The target is a TlpA family protein disulfide reductase from Aquipuribacter, and the sequence used here may be just one domain of it. The site is a short, leucine-rich helix with its surrounding loops, nonpolar in the middle and charged along one edge. The binder is a helical miniprotein of 70 residues. All structures and outcomes are computed, and none has been checked by experiment.

Target sequence: MQVLLRPRPAGLRTWALVAVTVLLNGCTTPAAEQAAEPGPDGSAAAYVSGDSTIEVLAPDQRGAPVSGVTGETLDGDPLDTADLVGVLVVLNVWGSWCGPCHAEAPELVAAEAGLTAAAAASGPVVRFVGIDIRDRSRAAALGFEEQYGITWPSLYDPDSLLLLPLAGDIPPNVVPSTLVLDEQGRVAARLLGKVDTTTLVAVVEQVAGGSS

Starting binder: SEMYENALRWLRDYLAAGDFDQAEIMVRYLLANADAEDVLADVRQIIRDLYDAGALDDEDFDRAYRRLLQ

Structure prediction before any mutation:
Amino acid sequence: MQVLLRPRPAGLRTWALVAVTVLLNGCTTPAAEQAAEPGPDGSAAAYVSGDSTIEVLAPDQRGAPVSGVTGETLDGDPLDTADLVGVLVVLNVWGSWCGPCHAEAPELVAAEAGLTAAAAASGPVVRFVGIDIRDRSRAAALGFEEQYGITWPSLYDPDSLLLLPLAGDIPPNVVPSTLVLDEQGRVAARLLGKVDTTTLVAVVEQVAGGSS
Amino acid sequence: SEMYENALRWLRDYLAAGDFDQAEIMVRYLLANADAEDVLADVRQIIRDLYDAGALDDEDFDRAYRRLLQ
């Protein structure tokens, strides 16, 4: 506080957010403190960007198939993840405002290309689906996809409400996050935080060969 | 229901992180999908629990009360 905009007296708007201004270089966001990246609305809420935490679940540790993750894609088409039962699904939670998501995007594109090539050579069939959360507009999210050459669909979830069925598997403040669903639609792996190509491919192959 | 519990879990996480805009979205979701008196009792309990655990200071306790319960 302090102090910008000084101690406001009353009233109100006490903290005008000039949080964005701080990005100007300057600022001096202290390393330790810089902990928080600004959220999609400029708030100081922490969207964590650390290294990934990875958990792969054996088949007897997996819960019920995911249901209720359904809505409209960024292109306006309906998509229900329950309709993808029968193949593995990489479900990636992201937002165009999210710095680590920008770093992750080329890794996801490379992983998808590698898994597609592996499927053509008798590897597992895998579909990628995104969930775009808290973007200010579809245009911002579509611009992100165009920038990185992302070709798989993403659900448009500006209020994070389509994610609620997954709240037992991911916390709301860890973006990006990735789930791998097995062929029965159950969560088989959680990768919280940014992932790289090699790790994601290895996890998908482990899920595919889980009992085999 | 599982969706009700998921929304309460995220409400708690959003409040602990100081994200009152998303906390308000969760409360509106809960009120649209469950009995209002039950929702408000659960929201009140979450705010109290977070305050007693030190996750909300006095100002944030008052702010949560004003934004979510009135």
């Amino acid at each position: 506080m302090q102090v910008l905009l000084r101690p406001r007296p009353a009233g109100l708007r006490t903290w005008a957010l000039v949080a964005v201004t701080v990005l100007l270089n300057g600022c001096t966001t202290p390393a330790a403190e810089q902990a928080a990246e600004p959220g999609p609305d400029g708030s100081a809420a922490a969207y964590v960007s650390g290294d990934s935490t990875i958990e792969v679940l054996a088949p007897d540790q997996r819960g019920a198939p995911v249901s209720g993750v359904t809505g409209e894609t960024l292109d306006g088409d309906p998509l229900d993840t329950a309709d993808l039962v029968g193949v593995l699904v990489v479900l990636n939670v992201w937002g165009s405002w999210c710095g680590p998501c920008h770093a992750e995007a080329p890794e996801l594109v490379a992983a998808e290309a590698g898994l597609t090539a592996a499927a053509a050579a008798s590897g597992p069939v895998v579909r990628f689906v995104g969930i775009d959360i808290r973007d200010r507009s579809r245009a911002a999210a579509l611009g992100f996809e165009e920038q990185y050459g992302i070709t798989w669909p993403s659900l448009y979830d500006p209020d994070s409400l389509l994610l609620l069925p997954l709240a037992g598997d991911i916390p709301p403040n860890v973006v990006p996050s990735t789930l791998v669903l097995d062929e029965q639609g159950r969560v088989a792996a959680r990768l919280l935080g940014k992932v790289d190509t090699t790790t994601l491919v290895a996890v998908v192959e482990q899920v595919a060969g889980g009992s085999s | 229901s599982e969706m009700y519990e998921n929304a309460l879990r995220w409400l708690r996480d959003y409040l602990a992180a100081g994200d009152f805009d998303q906390a308000e979205i969760m409360v509106r979701y809960l009120l649209a999908n469950a009995d209002a008196e039950d929702v408000l009792a659960d929201v009140r309990q979450i705010i109290r629990d977070l305050y007693d655990a030190g996750a909300l200071d006095d100002e944030d306790f008052d702010r949560a009360y004003r934004r979510l319960l009135q």

At the start, the binder's helix 1 lies across the target's Leu163, Leu164, Pro165, Ala167 and Pro172. Helix 2 and the loop before it reach the target's Arg134, Asp159 and Leu161. Swaps always refer to the binder, and the starting design is the first lead.

Round 1 is E2K/R63Y. Neither Glu2 in helix 1 nor Arg63 in helix 4 holds a steady contact with the target. When the pair is introduced, the predicted complex is far weaker. No reliable pose emerges, a result the contacts do not explain.

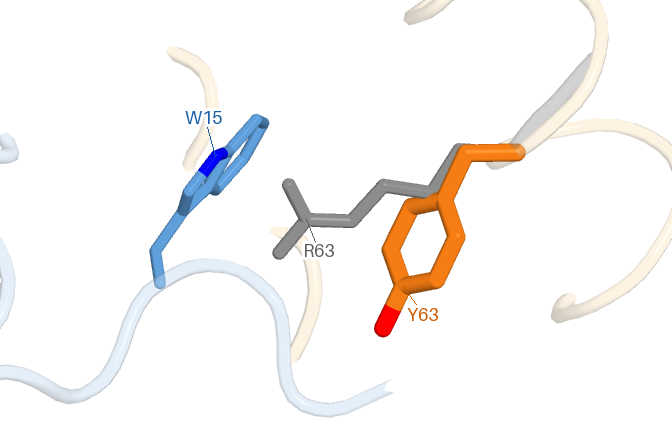
R63Y overlaid on the earlier pose near target Trp15, with the old side chain gray, the new one orange and target residues blue. These views use one predicted model apiece and draw its polar contacts as dashes; the text counts only contacts that most of the models share.

Round 2 is M26I, in helix 2, where Met26 only grazes the target's Leu161 and Leu164. Modelled binding moves upward, and the variant becomes the current lead. Ile26 grazes the same leucines, while binder Asn6 loses its packing on Leu164. The contacts show no gain, though a stiffer, branched side chain may help settle the helices.

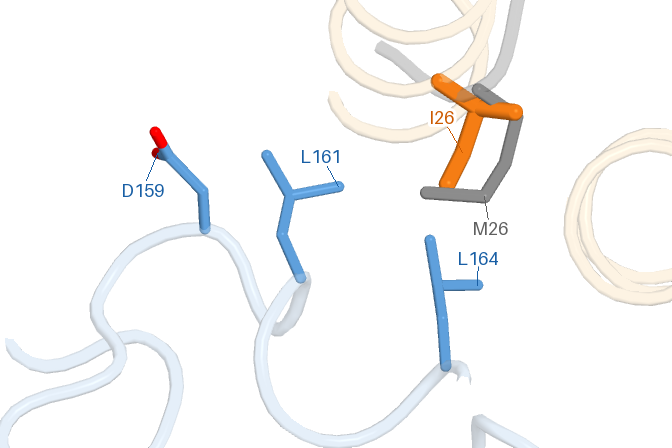
M26I beside target Asp159, Leu161 and Leu164.

Round 3 is W10F/Y29E/D35P. Trp10 in helix 1 rests on the target's Leu163, Leu164, Ala167 and Pro172, Tyr29 in helix 2 covers Leu161 and Leu164, and Asp35 sits in a loop with no lasting contact. Under these swaps the predicted interface becomes stronger, and all are kept. The pose shifts, with Phe10 retaining the tryptophan's partners, Glu29 touching only Leu161, and binder Ala7 leaving Leu164. Pro35 makes no contact. A smaller ring may seat better on this nonpolar patch, but the credit cannot be divided.

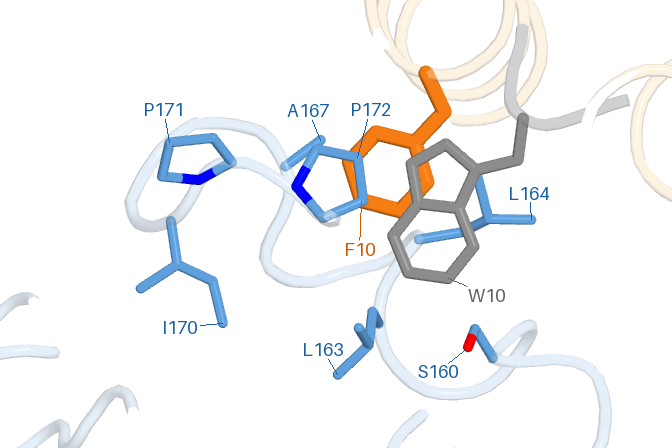
W10F against target Leu163, Leu164, Ala167 and Pro172.

Round 4 is F10M/Y51W/D60G/F61L. Phe10 occupies that patch, while Tyr51 in helix 3 and Asp60 and Phe61 in helix 4 have no steady target partners. Swapped into the current lead, the set impairs predicted binding and is dropped. Met10 reaches the same residues in a shifted pose. Its flexible chain may fit less snugly than a ring, or the other swaps, notably a glycine within a helix, may unsettle the fold.

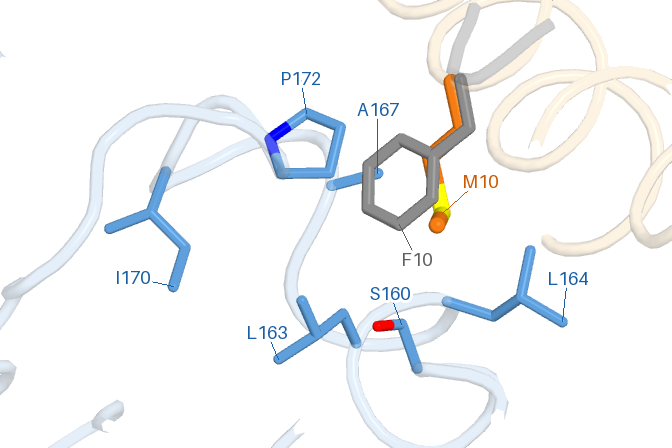
F10M against target Leu163, Leu164, Ala167 and Pro172.

Round 5 is N6M alone. In the current lead, Asn6 of helix 1 hydrogen-bonds to the backbone of target Leu164 and packs against Leu164 and Ala167. With methionine there, the computed complex is much weaker. The binder finds no dependable placement, probably because methionine cannot supply the amide's hydrogen bond.

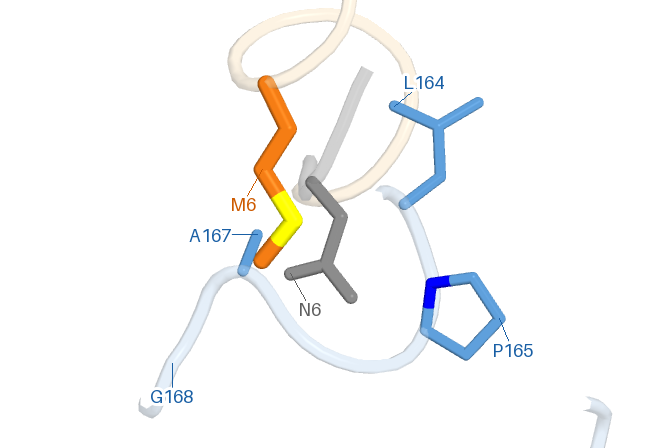
N6M near target Leu164, Pro165, Ala167 and Gly168.

Round 6 is R9N/E29D/Q70N. Arg9 in helix 1 hydrogen-bonds to the backbone of target Ala167, Glu29 leans on Leu161, and the terminal Gln70 has no regular partner. Modelled binding moves sharply downward. The pose is too uncertain to read. Shorter side chains at 9 and 29 may fall short of the target, and both Asn and Asp are poorer helix formers than the residues they replace.

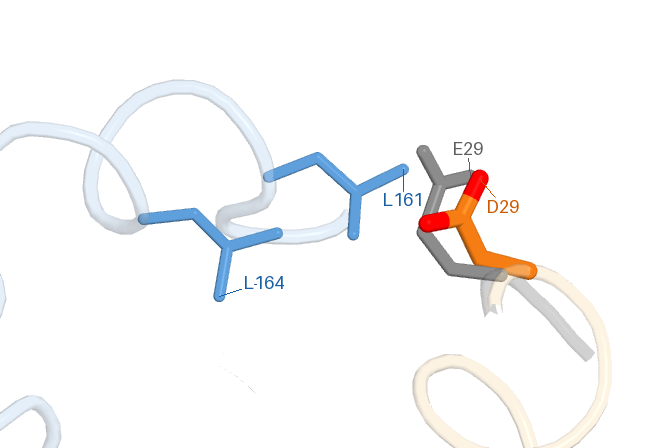
E29D overlaid on the earlier pose beside target Leu161 and Leu164.

Round 7 is N33Q/I46V, in helices 2 and 3, where neither residue steadily touches the target. The predicted interface becomes stronger, and the pair joins the current lead. Gln33 and Val46 make no steady contact either, so any benefit is presumably indirect, perhaps from glutamine's greater liking for helices.

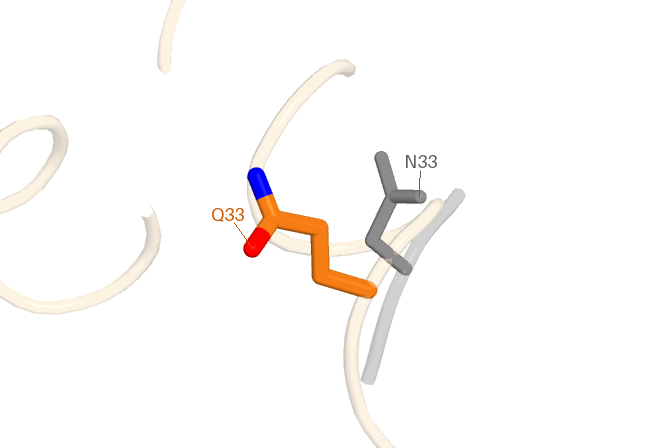
N33Q, with the old binder overlaid on the new pose and no target residue close enough to draw.

Round 8 is Y14F/D19M/Y51F/G54R. Tyr14 in helix 1 packs on target Pro172, and the loop residue Asp19 forms a salt bridge with Arg134. Tyr51 and Gly54 have no steady contacts. The set leaves predicted binding about the same and is not kept. In a shifted pose, Phe14 still meets Pro172 and Met19 lies against Arg134. Binder Ala17 gains the target's Asn173, while binder Gln22 loses its bond to the Asp159 backbone. New packing may be offsetting lost polar contacts.

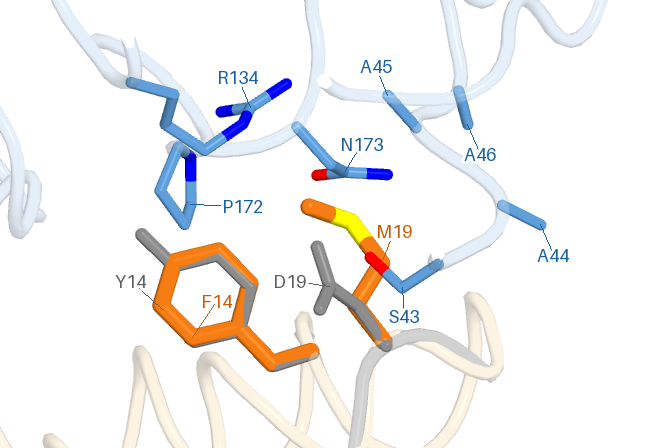
D19M and Y14F near target Ala46, Arg134, Pro172 and Asn173, with the old binder overlaid on the new pose.

Round 9 is E2Q/R9K/A16K/A17V, all in helix 1. Glu2 and Ala16 have no steady partners, Arg9 now only brushes the target's Ala167 and Gly168, and Ala17 skims Asn173. With these swaps the predicted complex is tighter, and it becomes the current lead. The pose shifts, Lys9 packs on Ala167, Val17 meets both Ala46 and Asn173, and binder Ile25 picks up Leu161. Gln2 and Lys16 stay out of contact. Valine plausibly fills space that alanine leaves open, although no swap here is isolated.

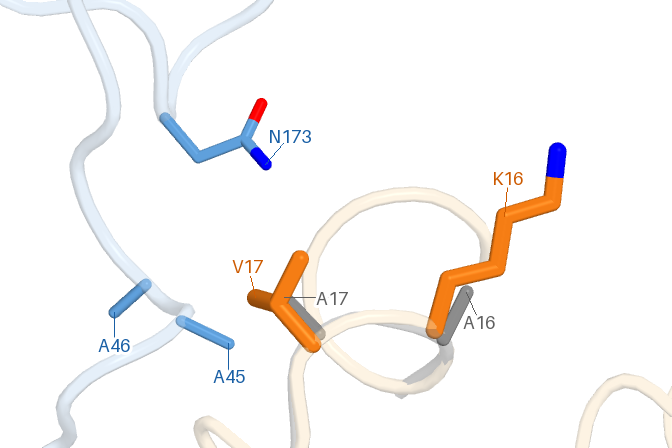
A17V and A16K near target Ala45, Ala46 and Asn173, with the old binder overlaid on the new pose.

Round 10 is N6S/Q22R. Asn6 holds the backbone of target Leu164. Gln22 in helix 2 packs against Arg134 and hydrogen-bonds to it and to the Asp159 backbone. Modelled binding falls steeply. Ser6 hardly reaches Leu164 or Ala167, and Arg22 gains a salt bridge to Asp41 but puts its positive charge beside Arg134. As the pose shifts, binder Ile26 gains Leu164, while Lys9 and Glu29 lose their packing. The new salt bridge seems poor compensation for the lost hydrogen bonds and the repulsion.

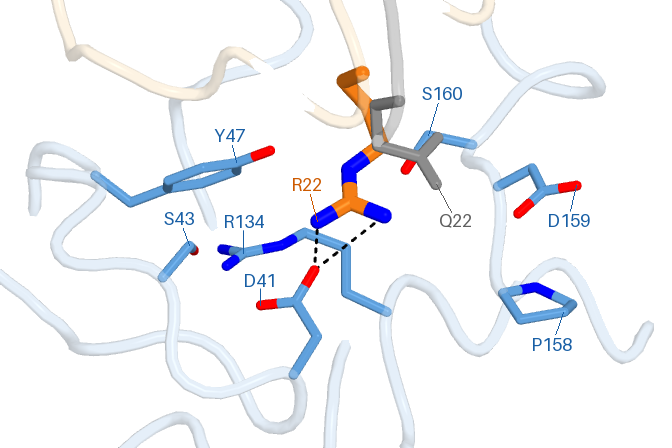
Q22R among target Asp41, Arg134 and Asp159.

Round 11 is E29Q, at the glutamate that rests on target Leu161. The predicted interface becomes neither clearly stronger nor weaker, so Glu29 stays. Gln29 packs on the same leucine, which suggests that reach matters more here than charge.

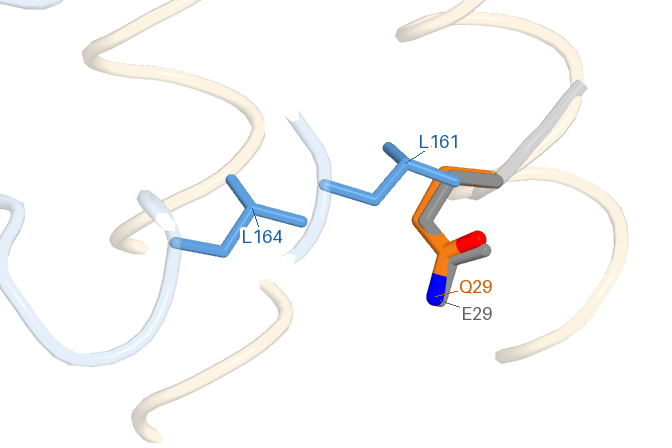
E29Q beside target Leu161 and Leu164.

Round 12 is N6Y/D13A/Q22P/I25Y. Asn6 and Gln22 bond to the target's backbone, Asp13 in helix 1 touches Pro172, and Ile25 in helix 2 packs on Asp159 and Leu161. The set severely impairs predicted binding. No credible pose remains. Losing both amides is a likely cause, and proline may also distort helix 2.

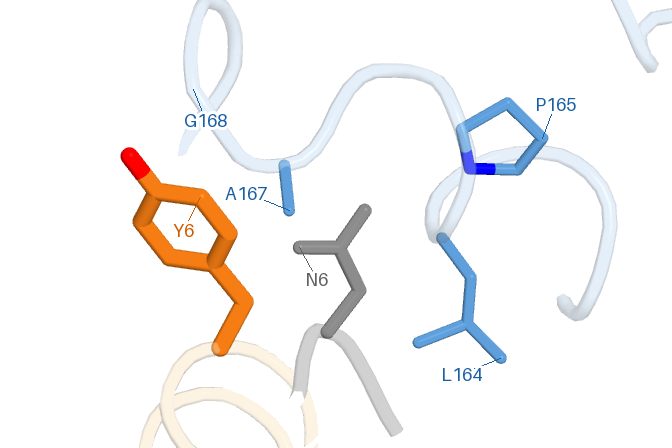
N6Y near target Leu164, Pro165, Ala167 and Gly168.

Round 13 is M3I/F10V. Met3 in helix 1 covers the target's Leu164 and Pro165, and Phe10 spans Leu163, Leu164, Ala167 and Pro172. When both are swapped, the computed complex is weaker. Ile3 keeps only Pro165, and Val10 misses Leu163. The pose shifts, bringing binder Ala7 onto Leu164 and breaking the hydrogen bond from Gln22 to Arg134. These shorter, branched side chains appear to lack the necessary reach.

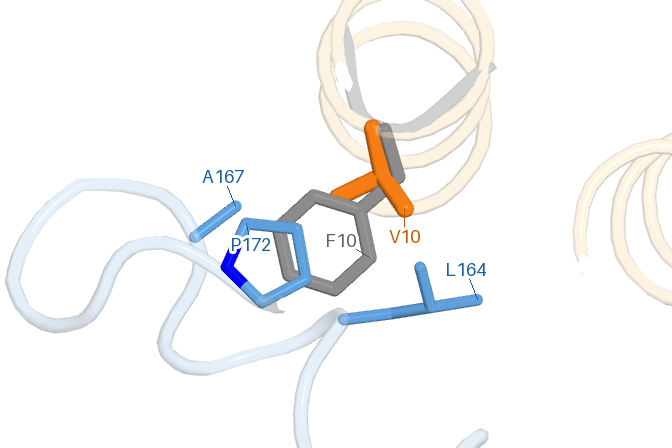
F10V against target Leu164, Ala167 and Pro172, with the old binder overlaid on the new pose.

Round 14 is F10I, changing only the ring on the nonpolar patch. Modelled binding moves far downward. Like valine, Ile10 misses target Leu163, the pose shifts, and Gln22 loses its hydrogen bond to Arg134. Being hydrophobic is apparently not enough at this position, and a poor fit here seems to disturb helix 2 as well.

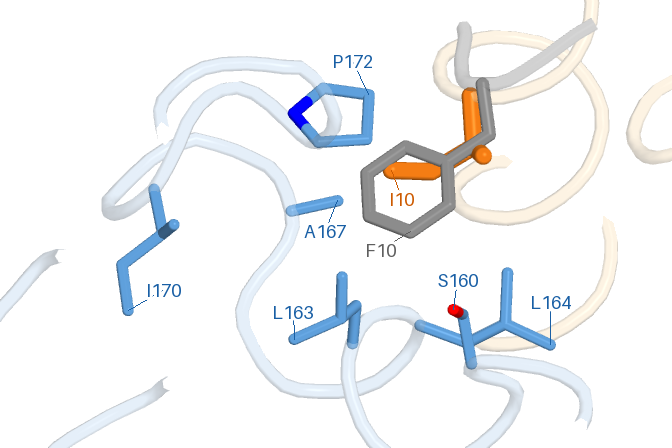
F10I near target Leu163, Leu164, Ala167 and Pro172.

Round 15 is F10R, replacing the same ring between the target's leucines and Pro172. The predicted interface becomes much weaker. The binder has no trustworthy pose, probably because a charged group is costly to bury against nonpolar side chains.

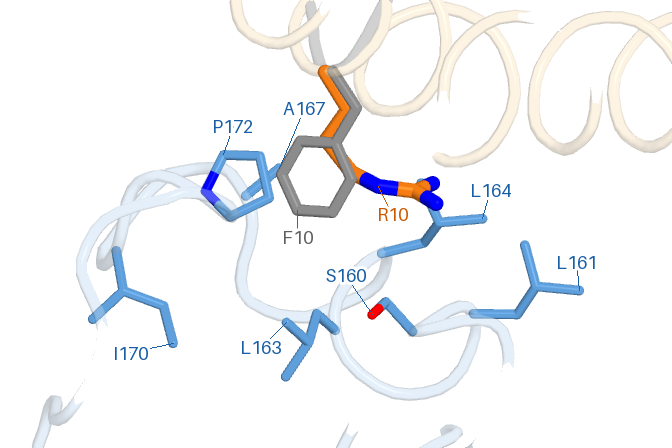
F10R overlaid on the earlier pose near target Leu163, Leu164, Ala167 and Pro172.

Round 16 is F10L/Y14F/V17S. Phe10 fills the patch, Tyr14 rests on target Pro172, and Val17 touches Ala46 and Asn173. Together the swaps greatly reduce predicted binding. Leu10 and Phe14 keep their predecessors' partners, but Ser17 loses Ala46. In the shifted pose, Gln22 trades its hydrogen bonds to Arg134 and Asp159 for one to the target's Ser160. Since Y14F is also part of the neutral round 8, suspicion falls more on positions 10 and 17. As with Met10, reaching Leu163 does not by itself ensure a good fit.

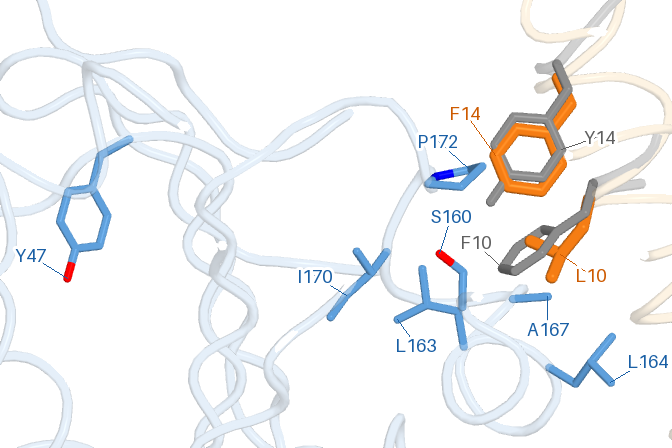
F10L and Y14F near target Tyr47, Leu163, Leu164, Ala167 and Pro172.

Round 17 is N6L/F10H/D21N. Asn6 and Phe10 both engage target Leu164 and Ala167, while Asp21 in helix 2 sits near the like-charged Asp41. With this set, the predicted complex is far weaker. No pose can be assigned with confidence. Any relief of repulsion at 21 is probably outweighed by the lost hydrogen bond at 6 and the more polar ring at 10.

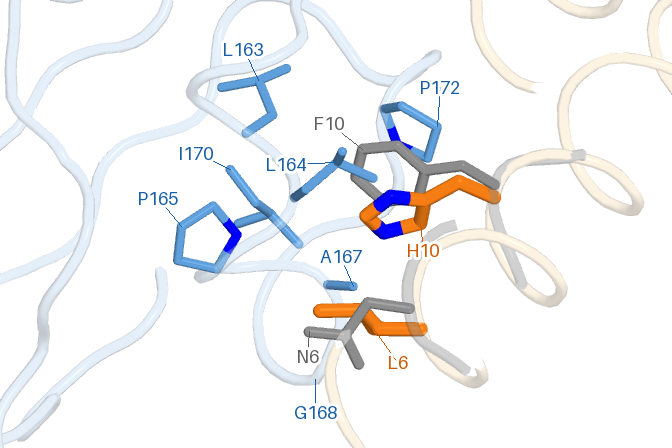
F10H and N6L overlaid on the earlier pose near target Leu163, Leu164, Ala167 and Pro172.

Round 18 is N6I/V17I/D19I/Q22H. Asn6 bonds to the backbone of target Leu164, Val17 meets Ala46 and Asn173, and Gln22 links Arg134 with Asp159. Asp19, though close to the negative Asp41, pairs with Arg134 and hydrogen-bonds to Tyr47. Modelled binding drops sharply. The pose is unresolved, plausibly because so much of the polar anchoring changes at once.

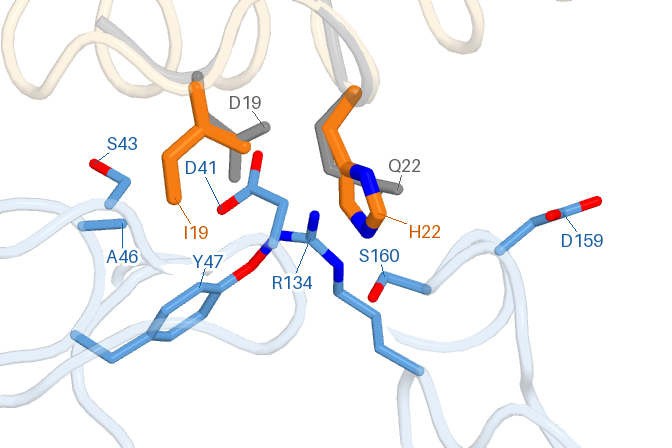
Q22H and D19I overlaid on the earlier pose near target Asp41, Tyr47, Arg134 and Asp159.

The best design overall is the lead from round 9, carrying E2Q/R9K/W10F/A16K/A17V/M26I/Y29E/N33Q/D35P/I46V. Its interface is modelled with confidence, and its predicted binding is far better than that of the start.

Final binder: SQMYENALKFLRDYLKVGDFDQAEIIVRELLAQAPAEDVLADVRQVIRDLYDAGALDDEDFDRAYRRLLQ

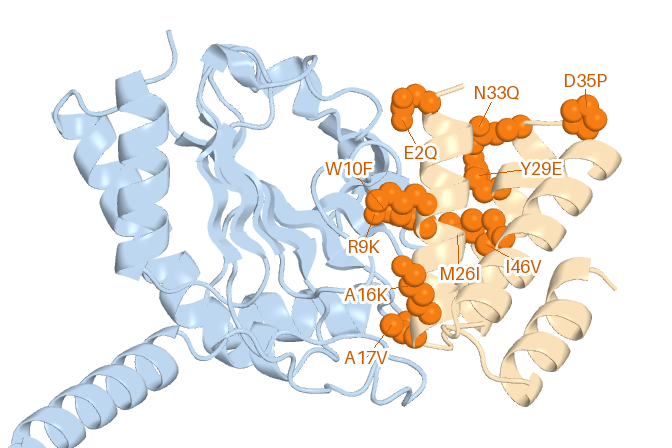
The final complex, with the target pale blue, the binder pale orange and side chains that differ from the start as orange spheres.

For this target, the predictions favor a nonpolar center held in place by hydrogen bonds. Binder position 10 does best with phenylalanine, lying across the target's Leu163, Leu164, Ala167 and Pro172. Position 6 calls for asparagine, which bonds to the Leu164 backbone, and every variant replacing it fares far worse. Glutamine at 22 suits Arg134 and the Asp159 backbone, though it is never swapped alone. Asp19 adds a salt bridge to Arg134 that appears more negotiable.

Around this center, the favored design places Met3 on the target's Leu164 and Pro165, Lys9 on Ala167, Asp13 and Tyr14 on Pro172, and Val17 against Ala46 and Asn173. On helix 2 it has Ile25 and Glu29 on Leu161, with Gln serving about equally at 29, and it prefers Ile to Met at 26. The predictions argue against aliphatic or charged residues at 10, against losing the amide at 6 and, less certainly, against a positive charge at 22 or shorter side chains at 3, 9 and 29. Positions with no target contact also deserve care, since swaps there move predicted binding in both directions.